# Side-chain replacements in a minibinder against a plasmid stabilization protein

A tyrosine at the very end of the target chain joins a phenylalanine and a leucine to form a hydrophobic patch in the binding site. The target, a plasmid stabilization protein from Alphaproteobacteria, also presents an exposed backbone edge and a cluster of aspartates.

Target sequence: MPRLILTERAVADVERCRTFLAERDHRASTRAAAAIADALRRLTANPAIGRPVGARPPFRELVIPFGTTGYVALYTLDADDDAVVILALRHQREAGY

Starting binder: SSERSIRVYEYDDRIVLVKVKFARPVNFRGLDFSELSEVFRRLGSEAQVSLMSSSESRSKELYLVLEEPVDEEELRRAVREALRRQGIEVAED

In silico complex, binder last:
């Protein structure tokens, strides 16, 4: 199974999303954090599941459903080095990362 | 060209992936990220250093995320020089 690598940007993004939701619904924020963690872990078992994005490889996006909304993780699958690198994360209603 | 040891991929004007291939595995505990951060600051960008998720401290690859576009040839030259100063050899092109 490939290594799962989160960049400092990705870690900060997860915390940003968690904090935003916690200010509105603390119990939901805990469930959302767990959903994100579970989705990223499952990504290592099936790393090509995200859709390709951008004009050039290697970028992919994983949609992480949560309730009536969700999150989107930007990642790359580096087949040469057997790694999945999480680059950024956002709430689906955000315009971009 | 497509086999460059320092590869740059731009997702958009806020996310730029930089992949650096080392000539041999590097122990990240000995790597001085402050020199790399200074290079990126001089180029007008903030570097985001890859966080390793495994127990292994050595790697042949380094992933960086920059928050702005940079001139690729200036970036390649500066990164190679900063690593060379630390005794770290980037793989041959």
């Amino acid at each position: 199974m490939p290594r799962l690598i989160l960049t400092e940007r990705a870690v900060a993004d997860v915390e940003r999303c968690r904090t935003f939701l916690a200010e509105r619904d603390h119990r939901a924020s805990t469930r959302a954090a767990a959903a994100i963690a579970d989705a990223l872990r499952r990504l290592t078992a099936n790393p090509a599941i995200g859709r390709p994005v951008g004009a050039r490889p290697p970028f992919r996006e994983l949609v992480i459903p949560f309730g009536t909304t969700g999150y989107v993780a930007l990642y790359t699958l580096d087949a040469d080095d057997d790694a999945v690198v999480i680059l950024a994360l956002r709430h689906q209603r955000e315009a971009g990362y | 060209s497509s086999e460059r040891s320092i590869r740059v991929y731009e997702y958009d004007d806020r996310i730029v992936l930089v992949k650096v291939k080392f000539a041999r595995p590097v122990n990240f505990r000995g790597l001085d990220f402050s020199e790399l951060s200074e290079v990126f600051r001089r180029l007008g960008s903030e570097a985001q250093v890859s966080l390793m998720s495994s127990s292994e401290s050595r790697s042949k690859e380094l992933y960086l995320v920059l928050e702005e576009p940079v001139d690729e040839e200036e970036l390649r030259r500066a990164v190679r020089e900063a690593l060379r100063r630390q005794g770290i050899e980037v793989a041959e092109d």

Initially, binder Tyr9, Tyr11, Ile15 and Leu17 cover the patch around target Phe59, Leu74 and Tyr97. The binder's third strand pairs with the backbone of target Leu6 and Glu8, while its fourth reaches Asp78 and Asp81.

All structures are predictions, and every binding outcome is deduced from them without measurement. Each step modifies the reference, the best design so far, and is compared with it.

## 1. F28R, S53L and E61F

The predicted effect is positive, and all three replacements enter the reference. In a binder loop, Ser53 hydrogen-bonded to target Leu4, whereas Leu53 pairs with the Leu6 backbone and rests against Leu6 and Val11. On strand 4, Phe61 removes a like charge beside target Asp81. Either could help, though neither is tested alone. Binder Arg28 makes no lasting contact.

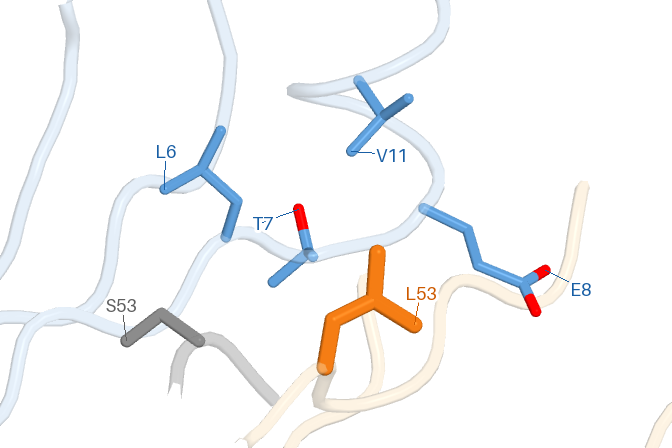
S53L beside target Leu6 and Val11, with the old side chain gray, the new one orange and target residues blue. In every panel, a dashed line is a polar contact in that particular model; some don't hold up in repeat predictions, and the text doesn't count them.

## 2. Y11F, L17K and L51F

These replacements have a strongly negative predicted effect. No reliable pose emerges, so only the old contacts offer clues. Binder Tyr11 loses the hydroxyl that probably bonds to target Glu61, and Lys17 puts a charge where leucine met target Phe59 and Leu87.

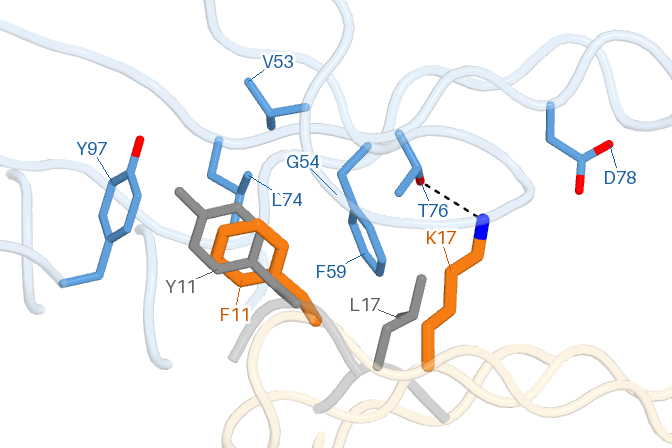
Y11F and L17K with target Val53, Phe59, Leu74 and Tyr97.

## 3. E56L and Y63A

The prediction is negative. Binder Tyr63, on strand 4, hydrogen-bonded to target Asp78 and Asp81 and lay against Val85; alanine only grazes Thr7 and Leu87 in a shifted pose. In the binder loop, Leu56 gives up glutamate's salt bridge to target Arg3. Both losses may contribute.

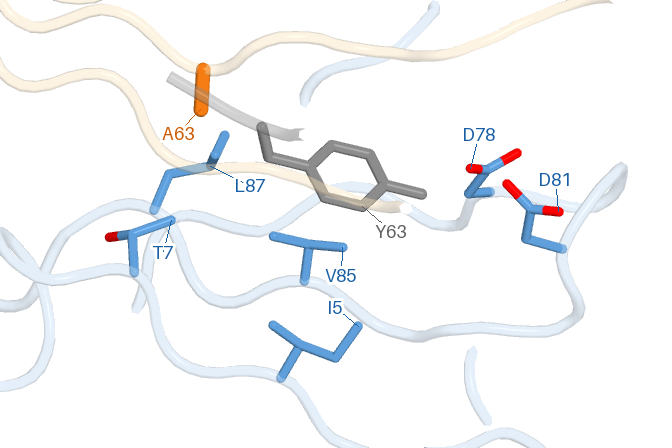
Y63A with target Thr7, Asp78, Asp81, Val85 and Leu87.

## 4. S50T, L53P and Y63E

A large negative effect is predicted. Binder Pro53 has no amide hydrogen and loses the backbone bond to target Leu6. Binder Glu63 scarcely reaches target Val85 and brings an acid toward the aspartates. Both seem likelier causes than Thr50, which retains contact with target Thr7.

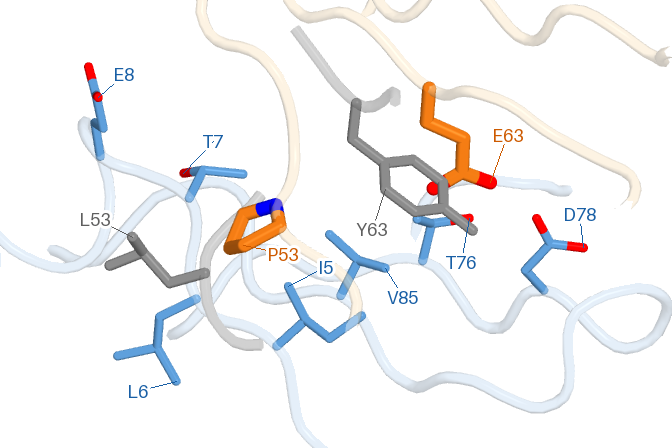
Y63E and L53P with target Ile5, Leu6, Asp78 and Val85.

## 5. L53Q, E56Q and E67D

The computed effect is strongly negative. Polar Gln53 abandons leucine's contacts with target Leu6 and Val11, while binder loop positions 56 and 67 lose their salt bridges to target Arg3 and Arg9. The separate costs cannot be assigned.

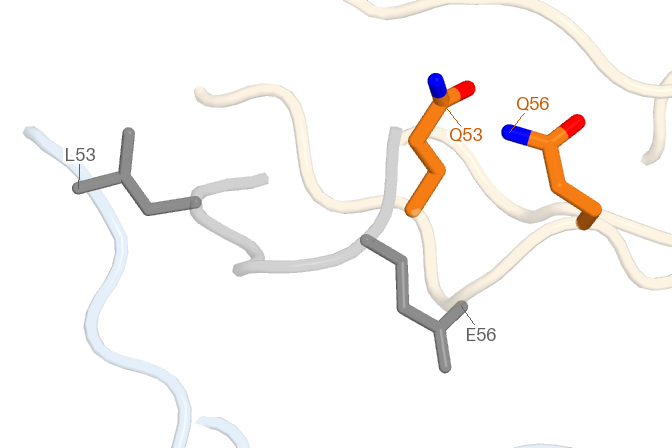
L53Q and E56Q, with no target residue near enough to draw.

## 6. L51V and E56W

The predicted effect is neutral, and the reference stays. Binder Val51 retains little contact with target Glu8, and Trp56 forfeits the bridge to target Arg3, suggesting that this bridge is dispensable. The backbone bond from binder Leu53 to target Leu6 also lapses without evident cost.

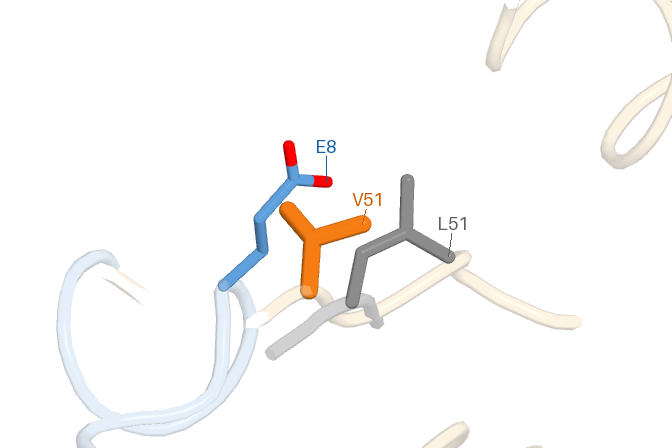
L51V beside target Glu8.

## 7. K19R, E56G and Y63S

Together these give a negative predicted effect. On binder strand 2, Arg19 keeps lysine's salt bridge to target Asp78 but not the one to Asp80. Gly56 releases target Arg3, and Ser63 merely brushes Asp78, apparently too short to stand in for tyrosine.

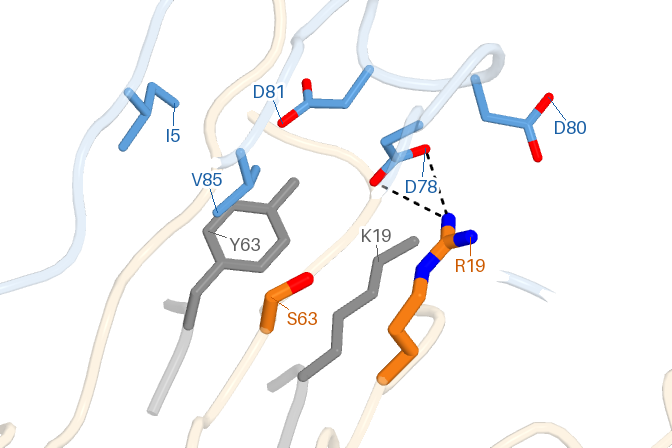
Y63S and K19R with target Asp78, Asp80, Asp81 and Val85.

## 8. Y63S

Alone, this replacement has a strongly negative predicted effect. Tyrosine's contacts with target Asp78, Asp81 and Val85 give way to faint ones with Thr7 and Leu87, suggesting that a hydroxyl without bulk is insufficient. The contacts do not explain why step 7 suffers less.

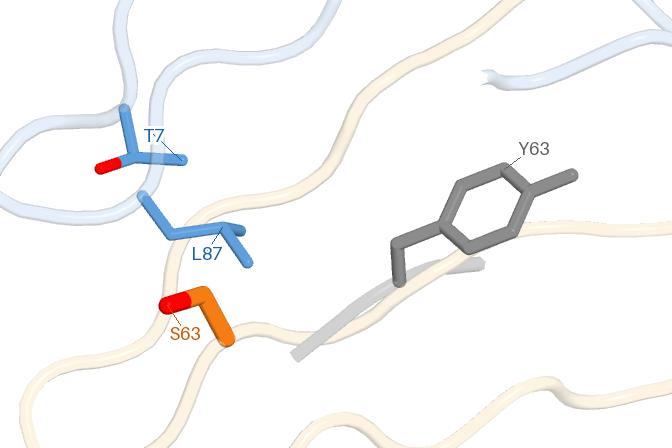
Y63S with target Thr7 and Leu87.

## 9. E10G, L51P and Y63S

The modelled effect is strongly negative. Binder Ser63 now lies against target Thr7. Pro51 still meets target Glu8 but may distort strand 3, since binder Leu53 loses its bond to Leu6 and contact with Val11. Binder position 10 stays peripheral. Y63S alone could account for the outcome.

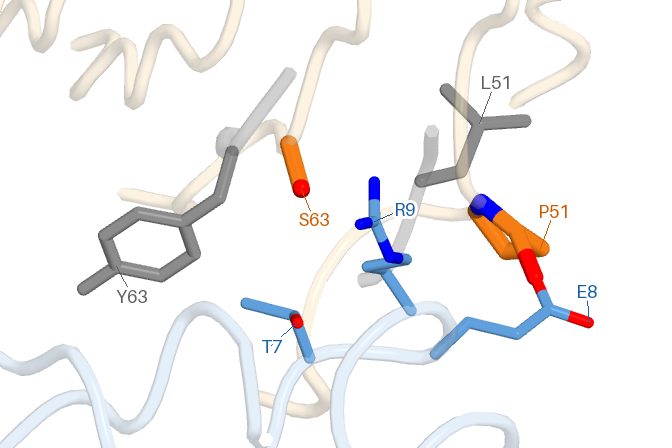
Y63S and L51P with target Thr7, Glu8 and Arg9.

## 10. F61L and V65E

For this pair on strand 4, the predicted effect is negative. The pose shifts, and Leu61 meets target Asp78 where phenylalanine met Asp80 and Asp81. Binder Glu65 gains a salt bridge to target Arg9 but loses valine's packing against Thr7, Arg9 and Leu87. The new charge pair apparently cannot offset the losses.

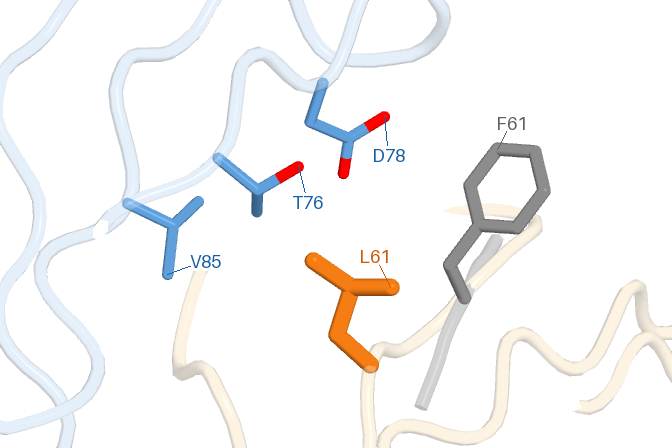
F61L with target Thr76, Asp78 and Val85.

## 11. E10P and L17I

The effect is predicted to be strongly negative. Local contacts explain little: Ile17 still meets target Phe59 and Leu87, and Pro10, on strand 1, remains marginal. Binder Ile15 parts from target Leu74, so a subtle disturbance of the sheet is possible.

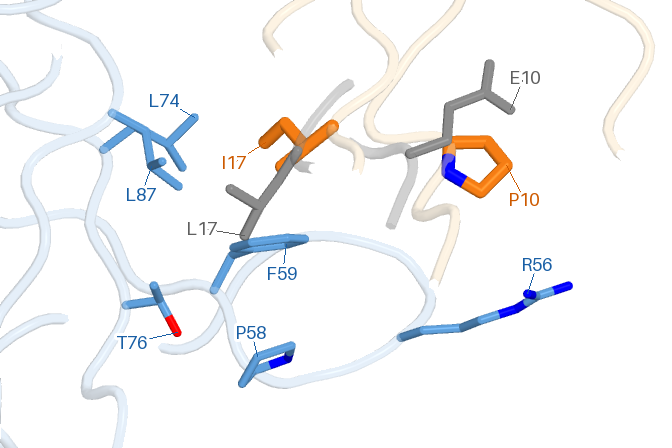
L17I and E10P with target Arg56, Phe59, Leu74 and Leu87.

## 12. E10P and Y63L

A positive effect is predicted, and both replacements are carried forward. The pose shifts, and Leu63 trades tyrosine's hydrogen bonds to the aspartates for packing against target Arg9 and Leu87. Binder Met52 reaches target Val85, while binder Arg28 forms a salt bridge with Glu8. Position 63 thus seems able to work through nonpolar packing, although its contribution is not separated from that of the still peripheral Pro10.

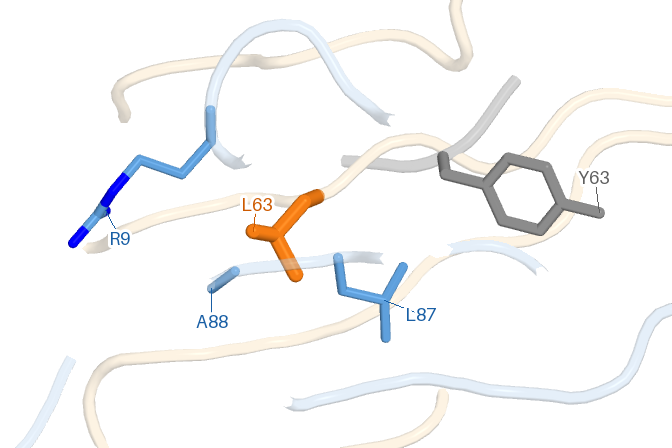
Y63L with target Arg9, Leu87 and Ala88.

## 13. S54D, F61Y and L63P

Here the predicted effect is strongly negative. In a shifted pose, binder Asp54 bridges to target Arg3, and binder Tyr61 hydrogen-bonds to target Asp80. However, Tyr61 leaves the surface formed by target Thr76, Asp78 and Val85, and Pro63 loses Arg9 and Leu87. Proline may also deform strand 4.

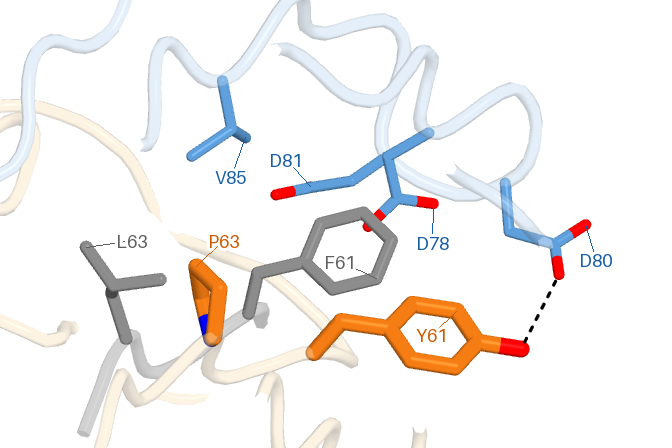
F61Y and L63P with target Asp78, Asp80, Asp81 and Val85.

## 14. L53V

This single replacement is negative in the prediction. Valine preserves the backbone bond to target Leu6 and contact with Glu8, but no longer packs against Leu6 or Thr7. Leucine's longer side chain therefore appears to add something beyond backbone pairing.

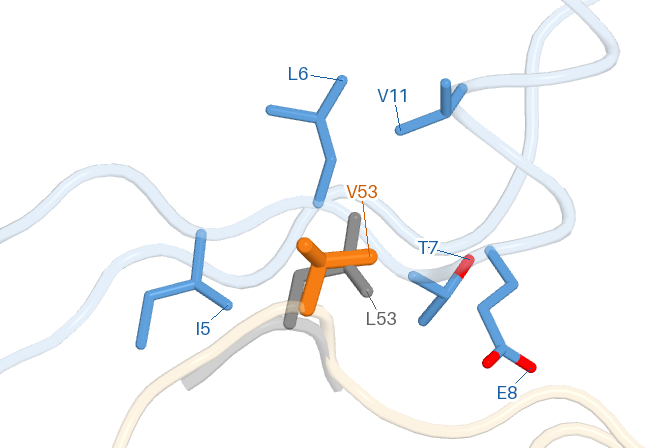
L53V with target Leu6, Thr7, Glu8 and Val11.

## 15. F33K

The computed effect is positive, and Lys33 joins the reference. Phenylalanine in binder helix 1 had no stable target contact, whereas lysine forms a salt bridge with target Glu8, taking over from binder Arg28. Binder Leu51 also gains packing against Glu8. The gain plausibly reflects a better-placed positive charge.

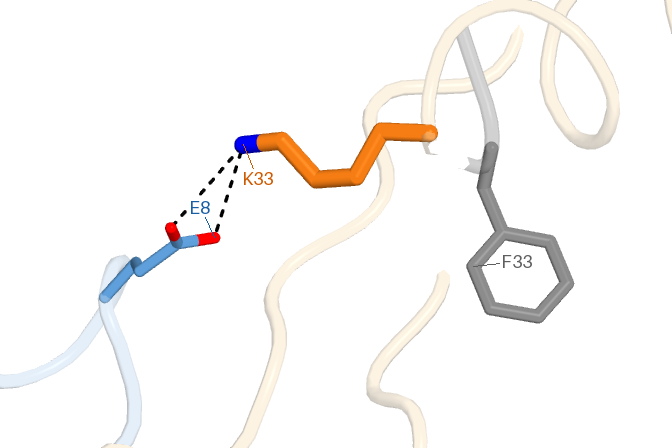
F33K beside target Glu8.

## 16. V8I and S55G

Essentially no change is predicted, and neither replacement is kept. Binder position 8, on strand 1, has no steady target contact in either form, and loop residue Ser55 only skimmed target Arg3. The hydrogen bond from binder Ser59 to target Asp81 disappears without apparent penalty.

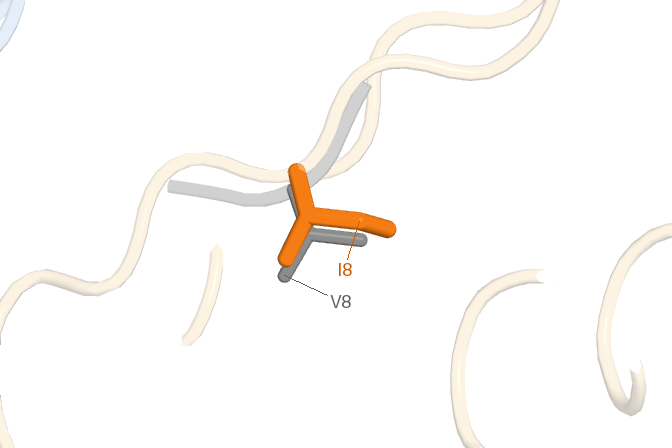
V8I, with no target residue close enough to show.

## 17. S1M, L17I and F61I

This combination has a negative predicted effect. Binder Met1 stays clear of the target. Ile17 and Ile61 keep their other partners, but both lose target Thr76, suggesting that these β-branched side chains cover the surface less fully than leucine and phenylalanine.

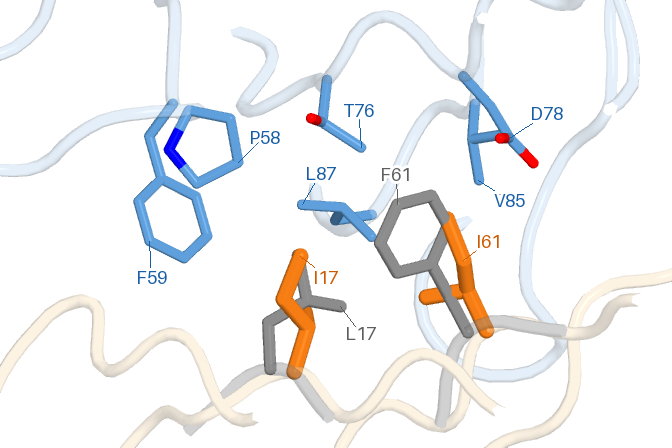
L17I and F61I with target Phe59, Thr76, Asp78, Val85 and Leu87.

## 18. M52D, L63F and V65T

The prediction shows a large negative effect. Binder Asp52 keeps target Ile5 but loses Val85, and its charge probably suits this nonpolar surface poorly. The pose shifts, with Phe63 meeting target Asp78 and Val85 instead of Arg9 and Leu87. Binder position 65 remains marginal, and no single cause is isolated.

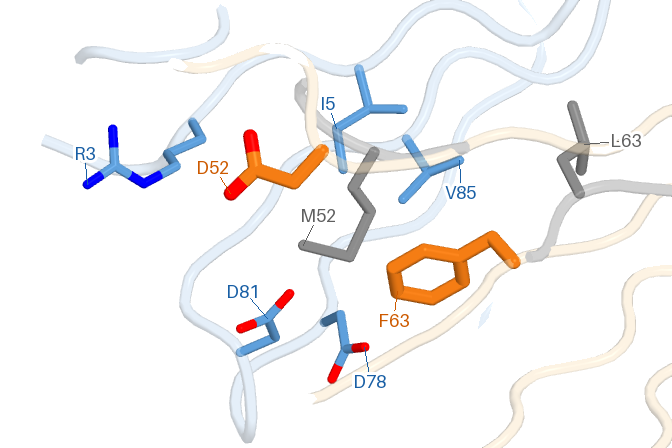
M52D and L63F with target Ile5, Asp78 and Val85.

## The resulting design

The best design comes from step 15 and carries E10P, F28R, F33K, S53L, E61F and Y63L. Relative to the start, their combined predicted effect is strongly positive, and the interface is modelled with confidence.

Final binder: SSERSIRVYPYDDRIVLVKVKFARPVNRRGLDKSELSEVFRRLGSEAQVSLMLSSESRSKFLLLVLEEPVDEEELRRAVREALRRQGIEVAED

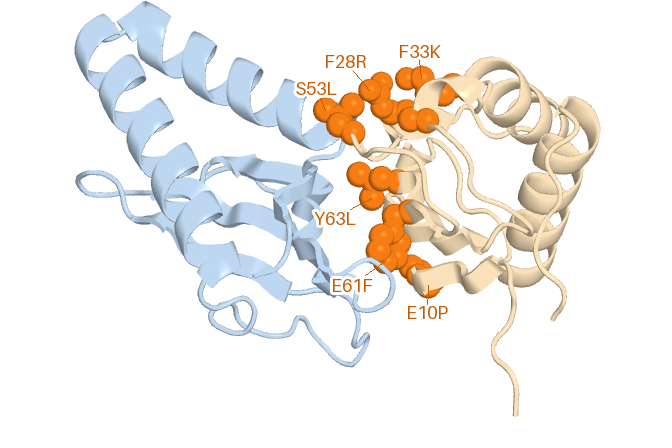
The whole final complex, with the target pale blue, the binder pale orange and side chains that differ from the start as orange spheres.

## What the predictions favor

Along the target's exposed edge, the predictions favor backbone pairing from binder Leu51 and Leu53 to target Glu8 and Leu6. Position 53 does best with leucine's nonpolar reach, and a lysine at binder position 33 complements target Glu8.

Aromatic and aliphatic residues, binder Tyr9, Tyr11, Ile15 and Leu17, cover the patch around target Phe59 and Tyr97, although none is varied alone. Binder Met52, Phe61 and Leu63 extend the hydrophobic cover across target Ile5, Thr76, Val85 and Leu87, while binder Lys19 balances target Asp78 and Asp80.

The predictions disfavor shortening binder position 53 to valine or 63 to serine. Combined replacements also argue against proline at 51, 53 or 63, isoleucine at 17, and charges at 17, 52, 63 or 65. New salt bridges appear useful when they preserve the existing packing.